Interviewer: Let's put both starting sequences down first. The target is a winged helix-turn-helix domain-containing protein from Chitinophaga, and its sequence may be one domain of the whole.
Target: MERIIKTSYYDPEANEFYASHGRPRKVAPEVKKVYKCLYDNANKLISREAIMDNVFGKDNHDINKLYVYISRIRRIIKDHFGSRIHNVRGKGYKLIVPVT
The binder is a nanobody, a single antibody domain that makes contact mainly through three loops, CDR1, CDR2 and CDR3.
Starting design: QVQLQESGGGLVQPGGSLRLSCSASGSVSGIFIMGWYRQALGKQRELVANINIEGETYYIDSVKGRFTISRDNAKNMVYLQMNSLKPEDTAVYFCNAVQASLTVRRLVLRYWGQGTQVTVSS
Where does it sit?

Designer: Against one face built from several pieces of the target: the early stretch around I4 to Y9, Y18, the H21 to P24 loop, the D79 to G82 loop, and the tail at P98 and T100. In the starting model, CDR1 places F32 and I33 near the target's Y9, CDR2 covers I4, K6 and the H21 to P24 loop, and CDR3 reaches the last two pieces. Numbers run straight along each chain. The structures here are modelled, and whether a change helps, hurts or leaves binding alone was also judged by computation, not measured.

Interviewer: Begin with CDR2. Describe the change in predicted affinity from I53W with E56L.

Designer: Predicted affinity falls, so the working design stays as it was. In that design, I53 rests against the target's I4, while E56 only grazes H21. The mutant has no reliable modelled pose, so its new contacts are unknown. Tryptophan is much larger than isoleucine and may not fit beside I4, but the two changes can't be separated.

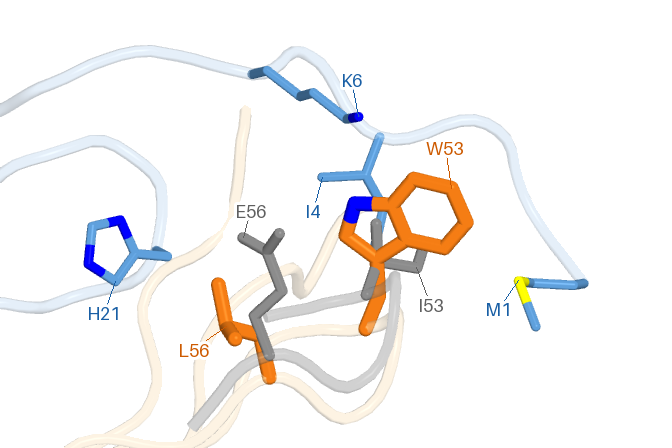
Close-up of I53W and E56L, with the old side chains in gray, the new ones in orange and the target's M1, I4, K6 and H21 in blue. The close-ups each come from a single predicted structure, whose polar contacts are dashed; the text goes by what most predictions agree on, which may be fewer bonds.

Interviewer: Does combining I53L, L107F and V108D weaken or strengthen binding to the target?

Designer: It weakens it, by prediction, and none of the three is kept. I53 sits on the target's I4, L107 in CDR3 sits on P98 and T100, and V108 lies lightly by T7 and Y9. The model gives no dependable pose for the replacements. One plausible cost is aspartate's charge where a greasy valine had been, though any of the three could be at fault.

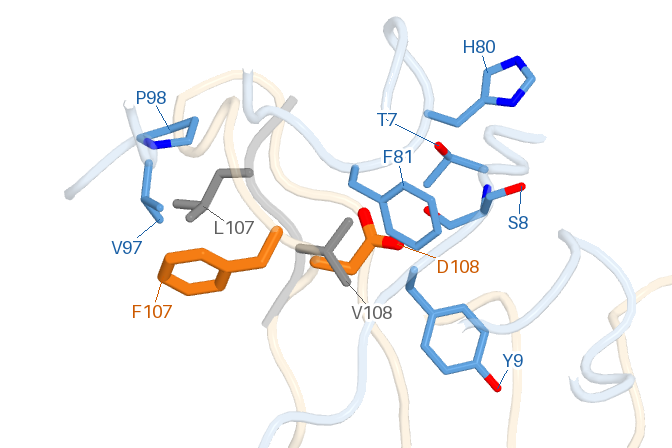
Close-up of L107F and V108D laid onto the earlier design's pose, with the target's T7, S8, Y9, H80, F81, V97 and P98.

Interviewer: Suppose I introduce R106N alone, also in CDR3. What happens to binding?

Designer: Binding is expected to decrease, and the working design keeps R106. That arginine forms a salt bridge with the target's D79 and lies against D79 and G82, with a further backbone-to-backbone hydrogen bond to G82. The mutant's pose is too uncertain to read. Asparagine is shorter and uncharged, so the likely loss is the salt bridge.

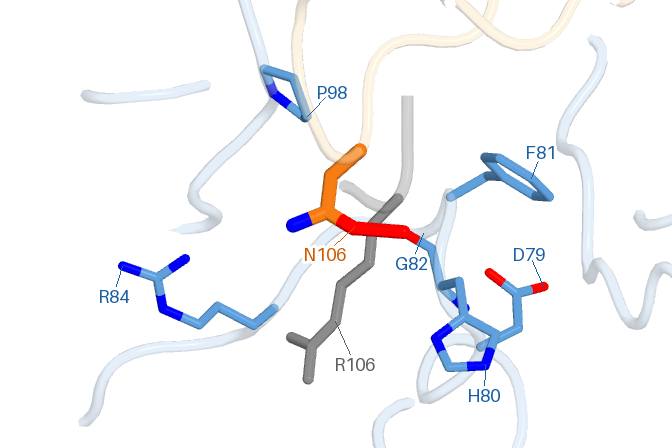
Close-up of R106N with the target's D79, H80, F81, G82, R84 and P98.

Interviewer: Over to CDR1. Describe the change in predicted affinity from F32L.

Designer: Predicted affinity falls, and F32 stays. Its ring covers the target's K6, T7 and Y9. Leucine is also greasy, but smaller and not aromatic, so it probably covers that patch less well. The model can't place the mutant confidently enough to show which contacts go.

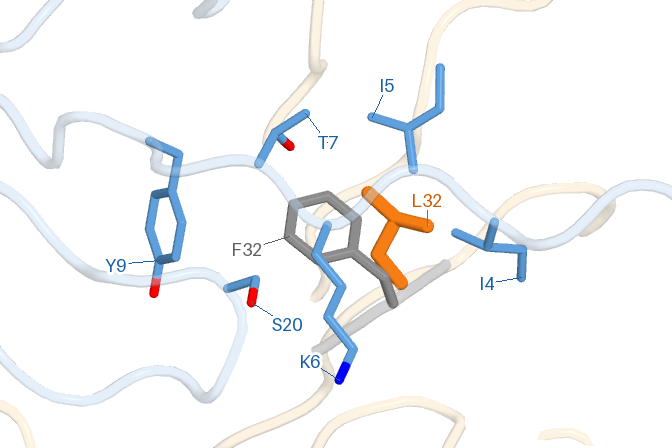
Close-up of F32L with the target's I4, I5, K6, T7, Y9 and S20.

Interviewer: Does E54N with A100P weaken or strengthen binding?

Designer: Weakens it, according to the predictions, so both changes are dropped. E54 in CDR2 pairs its negative charge with the target's K6, and A100 in CDR3 touches I5. Asparagine has no charge to offer K6, which may explain some of the loss. Proline at 100 could contribute too, and with no trustworthy pose the shares stay unknown.

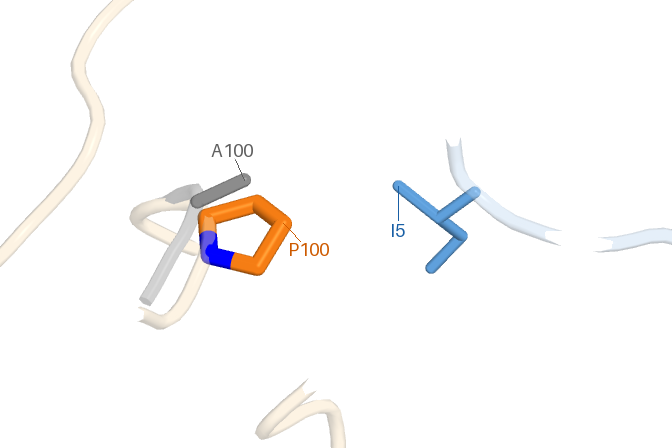
Close-up of A100P with the target's I5.

Interviewer: Now F32L again, this time with V104I and R110D. What happens to binding?

Designer: A decrease is predicted, and the working design is unchanged. F32L has already scored as harmful by itself. V104 only brushes the target's V99, and R110 passes lightly by Y10, D11 and P12. R110D would put a negative charge near the target's negative D11, a probable extra cost, but this mutant can't show how much each change matters, and its pose is unclear.

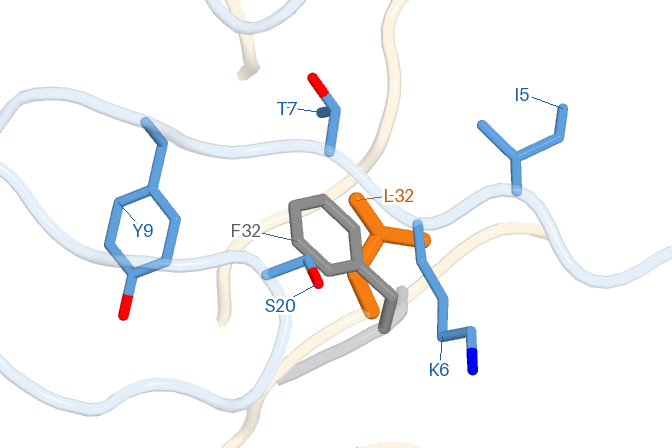
Close-up of F32L laid onto the earlier design's pose, with the target's I5, K6, T7, Y9 and S20.

Interviewer: Back in CDR2, describe the change in predicted affinity from E54P with Y58N.

Designer: Predicted affinity falls again, and neither change is carried forward. E54 holds the salt bridge to the target's K6, while Y58 lies over R23 and P24. Proline can't make that salt bridge, and asparagine has no ring to cover the loop. Either loss could account for the result, and the modelled pose is too unsure to choose.

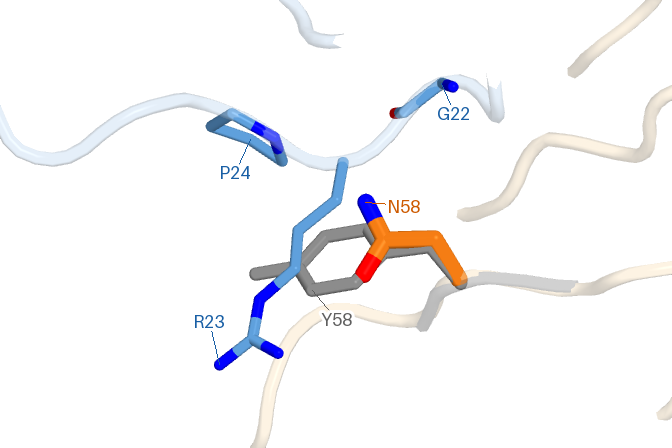
Close-up of Y58N laid onto the earlier design's pose, with the target's G22, R23 and P24.

Interviewer: Does S29P in CDR1 with A100R in CDR3 weaken or strengthen binding?

Designer: It strengthens it, and by a large margin in the predictions, so both changes enter the working design. A100 touched the target's I5; R100 lies against F81 instead. Position 29 has no steady contact before or after. The whole pose shifts: F32 also meets F81, the side chain of N52 hydrogen-bonds to the backbone of S20, and E56 gains a salt bridge with K6. L47 gives up Y18, and R106 gives up G82. Arginine's longer reach may help, but the pair was never split.

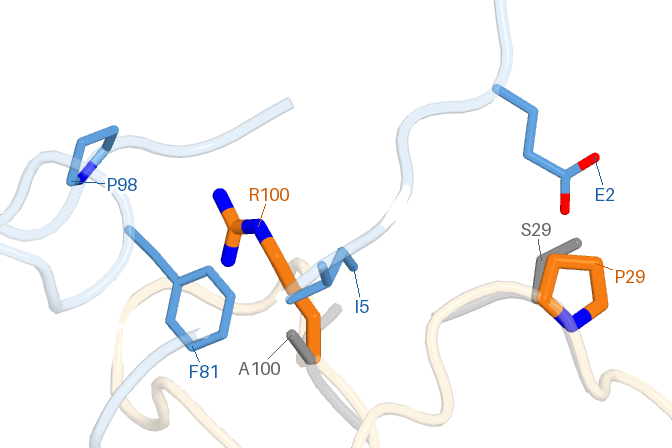
Close-up of A100R and S29P, with the old binder laid onto the new pose, and the target's E2, I5, F81 and P98.

Interviewer: On that new working design, suppose I introduce N50L. What happens to binding?

Designer: Binding is predicted to decrease sharply, so N50 stays. Its side chain hydrogen-bonds to the backbone of the target's G22 and also lies against that residue. Leucine is similar in size but can't form the hydrogen bond, which probably explains much of the drop. The mutant has no pose firm enough to show what replaces it.

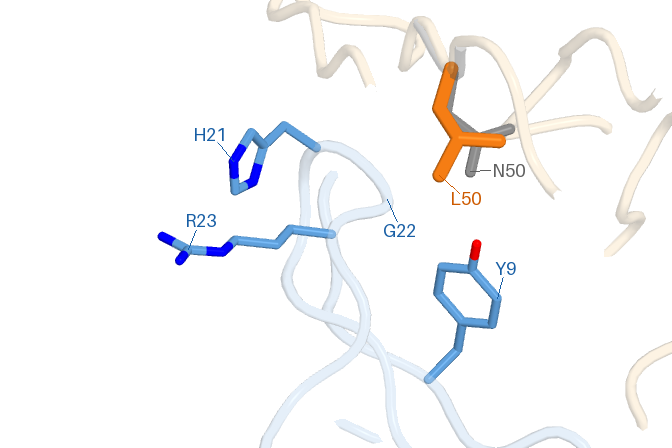
Close-up of N50L laid onto the earlier design's pose, with the target's Y9, H21, G22 and R23.

Interviewer: Describe the change in predicted affinity from P29D with R110I.

Designer: Predicted affinity falls a long way, and the working design keeps P29 and R110. Since the pose shift, R110 forms a salt bridge with the target's D11. I110 still touches D11 and adds Y9, but an uncharged side chain can't keep the salt bridge, the likeliest cost. D29 touches nothing steadily. Elsewhere, Y37 gains hydrogen bonds to D11 and Y18 and I33 meets G22, while F32 loses T7 and F81 and N52 loses its bond to S20.

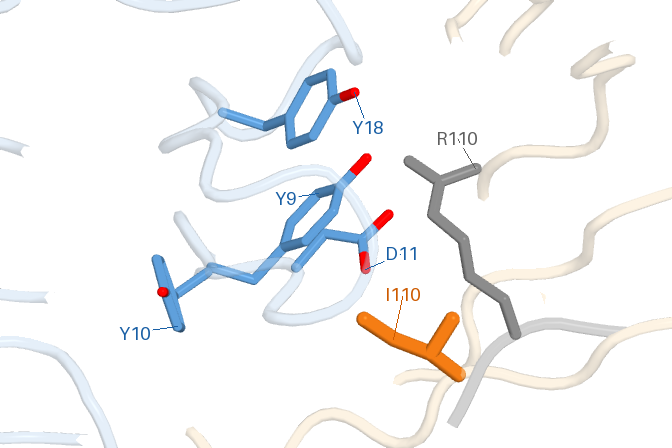
Close-up of R110I with the target's Y9, Y10, D11 and Y18.

Interviewer: Does the trio G30V, E56D and Y58E weaken or strengthen binding?

Designer: It weakens it, with a large predicted loss, and all three are left out. G30 has no steady contact. E56 has its salt bridge with the target's K6, and Y58 covers H21, G22, R23 and P24. Glutamate at 58 swaps a broad ring for a charge, which probably costs contact with that loop. Aspartate at 56 keeps the charge but is shorter. Without a settled pose, the blame can't be divided.

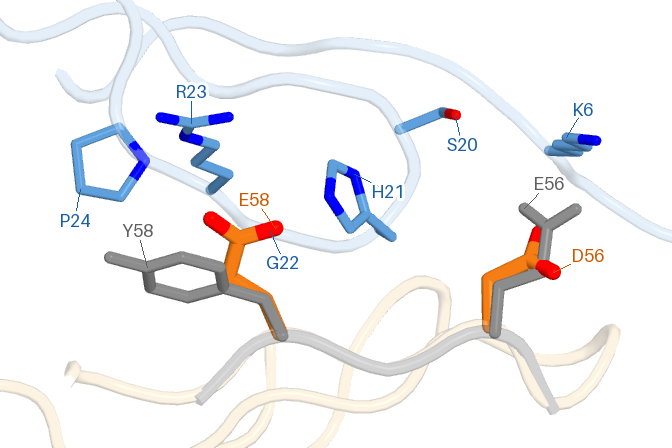
Close-up of Y58E and E56D laid onto the earlier design's pose, with the target's K6, S20, H21, G22, R23 and P24.

Interviewer: Now a mutant with E54Q and T57H in CDR2 and L102V in CDR3. What happens to binding?

Designer: Binding is predicted to increase, so all three changes join the working design. Q54 gives up the salt bridge to the target's K6 but lies against I4 and K6. H57 skims H21 just as T57 did, and V102 touches T100 more lightly than L102. I33, N52 and Y58 also lose contact with H21. The contacts don't really explain the gain. Perhaps E54's charge can be spared because E56 still pairs with K6.

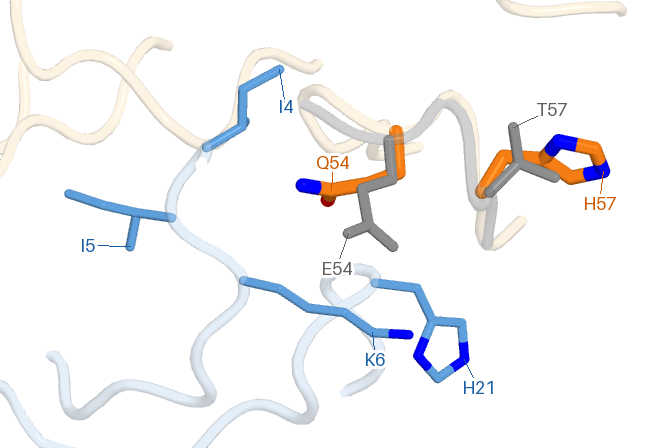
Close-up of E54Q and T57H with the target's I4, I5, K6 and H21.

Interviewer: Describe the change in predicted affinity from R100H, R105L and R106Y together.

Designer: Predicted affinity falls far below the working design, which keeps all three arginines. Yet the new side chains do find partners: H100 stays on the target's F81, L105 joins it there, and Y106 settles on Y39 and V97. Some contacts with H21 and Y9 appear as well. Against that, F32 loses T7 and F81, and Y58 loses G22. Losing so much positive charge may hurt, but the contacts alone don't account for such a large drop.

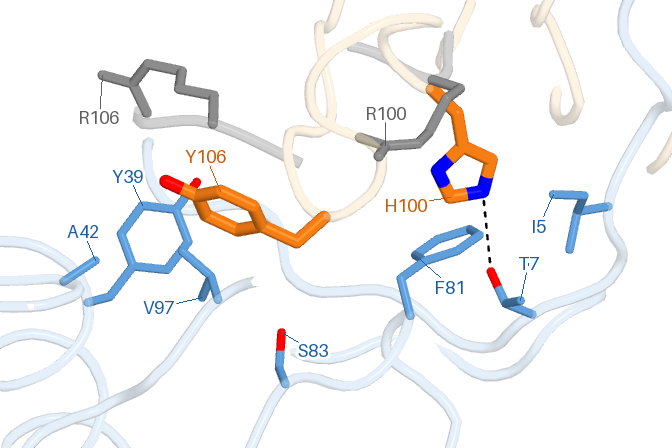
Close-up of R106Y and R100H, with the old binder laid onto the new pose, and the target's I5, T7, Y39, A42, F81, S83 and V97.

Interviewer: Does V104G, made alone, weaken or strengthen binding?

Designer: Strengthens it, the predictions say, and G104 is carried forward. V104 lay against the target's V99, and its backbone hydrogen-bonded to N43. Glycine drops the side chain but keeps that backbone bond, and I53 now touches I5. Valine's bulk may simply not have been needed here, though the contacts give only a partial explanation.

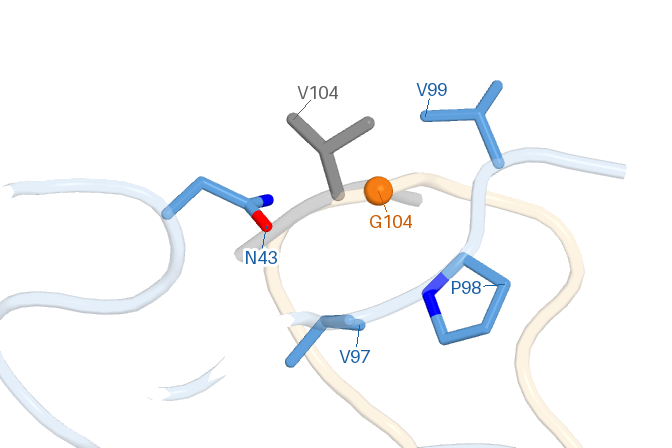
Close-up of V104G with the target's N43, V97, P98 and V99.

Interviewer: Suppose I introduce N50S with R100Q. What happens to binding?

Designer: It's predicted to decrease, so N50 and R100 remain. S50's side chain hydrogen-bonds to the backbone of the target's H21 rather than G22, and Q100 keeps F81 but loses I5. N52 and Y58 gain H21 and V108 gains F81, while I53 loses I5, Y58 loses G22, and G104 loses its backbone bond to N43. Serine is shorter than asparagine, so it may not hold G22 as well, but R100Q could matter just as much.

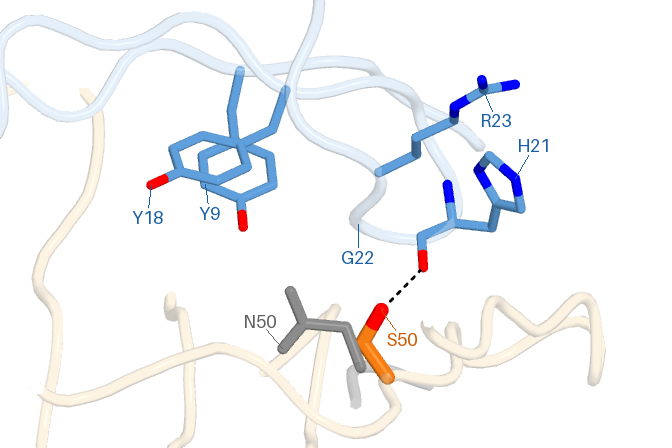
Close-up of N50S with the target's Y9, Y18, H21, G22 and R23.

Interviewer: Describe the change in predicted affinity from Q54V, E56Q and V108M.

Designer: Predicted affinity falls, and none of the three is adopted. Q54's side chain hydrogen-bonds to the backbone of the target's I5; valine can't do that and only skims I4 and K6. Q56 still hydrogen-bonds to K6 but has no charge for a salt bridge. M108 makes only light contacts, as V108 did. N52 gains H21 and R105 gains A42, while I53 loses I5, G104 loses N43 and R110 no longer lies against D11. The lost polar contacts in CDR2 are a reasonable suspect, with no way to rank them.

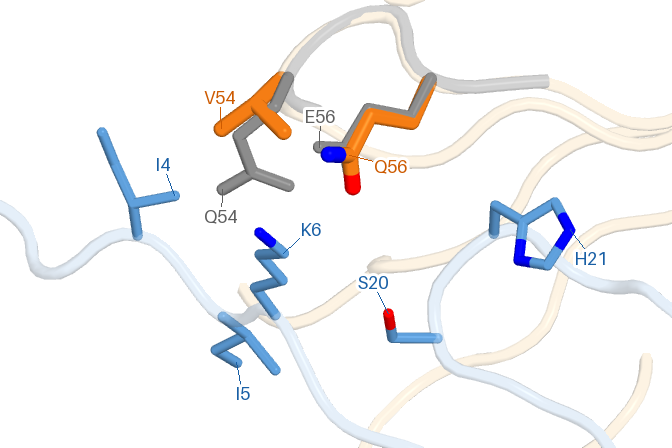
Close-up of E56Q and Q54V with the target's I4, I5, K6, S20 and H21.

Interviewer: Does R110P weaken or strengthen binding?

Designer: Weakens it, by a large predicted margin, so R110 stays. This change is made alone, so the loss belongs to position 110. R110 lies against the target's D11 and forms a salt bridge with it. Proline has no charge and little reach, so that link is probably lost, though the mutant's own pose is unreliable.

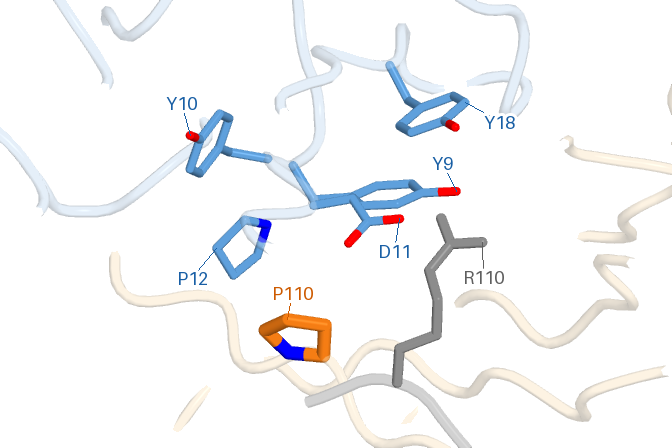
Close-up of R110P with the target's Y9, Y10, D11, P12 and Y18.

Interviewer: Which design stands at the end?

Designer: The one carrying S29P, E54Q, T57H, A100R, L102V and V104G. It is predicted to bind far better than the start, and the model is confident of its interface.
Final design: QVQLQESGGGLVQPGGSLRLSCSASGSVPGIFIMGWYRQALGKQRELVANINIQGEHYYIDSVKGRFTISRDNAKNMVYLQMNSLKPEDTAVYFCNAVQRSVTGRRLVLRYWGQGTQVTVSS

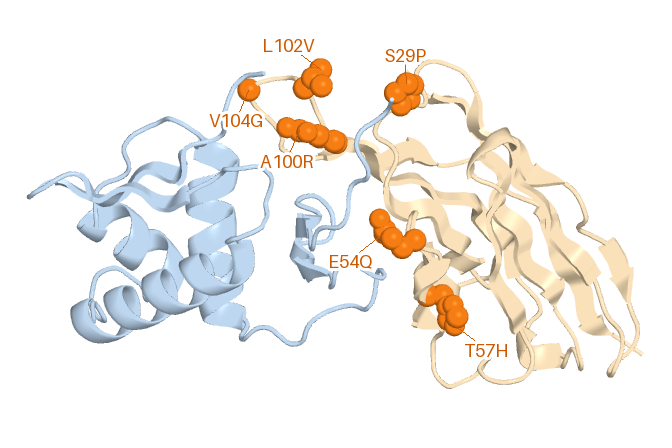
The whole final complex, target in pale blue and binder in pale orange, with the side chains that differ from the start as orange spheres.

Interviewer: So what does this target want from a binder?

Designer: The predictions favor a long positive side chain opposite the target's D11. R110 fills that role, and aspartate, isoleucine and proline there all came with losses, proline on its own. They also favor arginine at 106, which pairs with D40 in the final model. R106N alone was worse, and R106Y lost in company.

In CDR1, keep an aromatic ring at 32, over I5, T7, Y9 and F81; leucine was worse even alone. In CDR2, keep asparagine at 50 for the backbone of G22. Leucine alone cost a lot, and serine lost alongside R100Q.

The rest is less certain, because the changes came in groups. A negative charge at 56 suits K6, a ring at 58 suits the G22 to P24 loop, and isoleucine at 53 outlasted tryptophan and leucine. At 54, glutamine arrived in a winning trio, while asparagine, proline and valine were all in losing mutants. Arginine at 100 came in with P29, and proline, histidine and glutamine there never won. At 104, small is favored: glycine helped alone.

What to avoid, then, is negative charge near D11, greasy side chains where N50 reaches G22, and trading away the CDR3 arginines for new packing.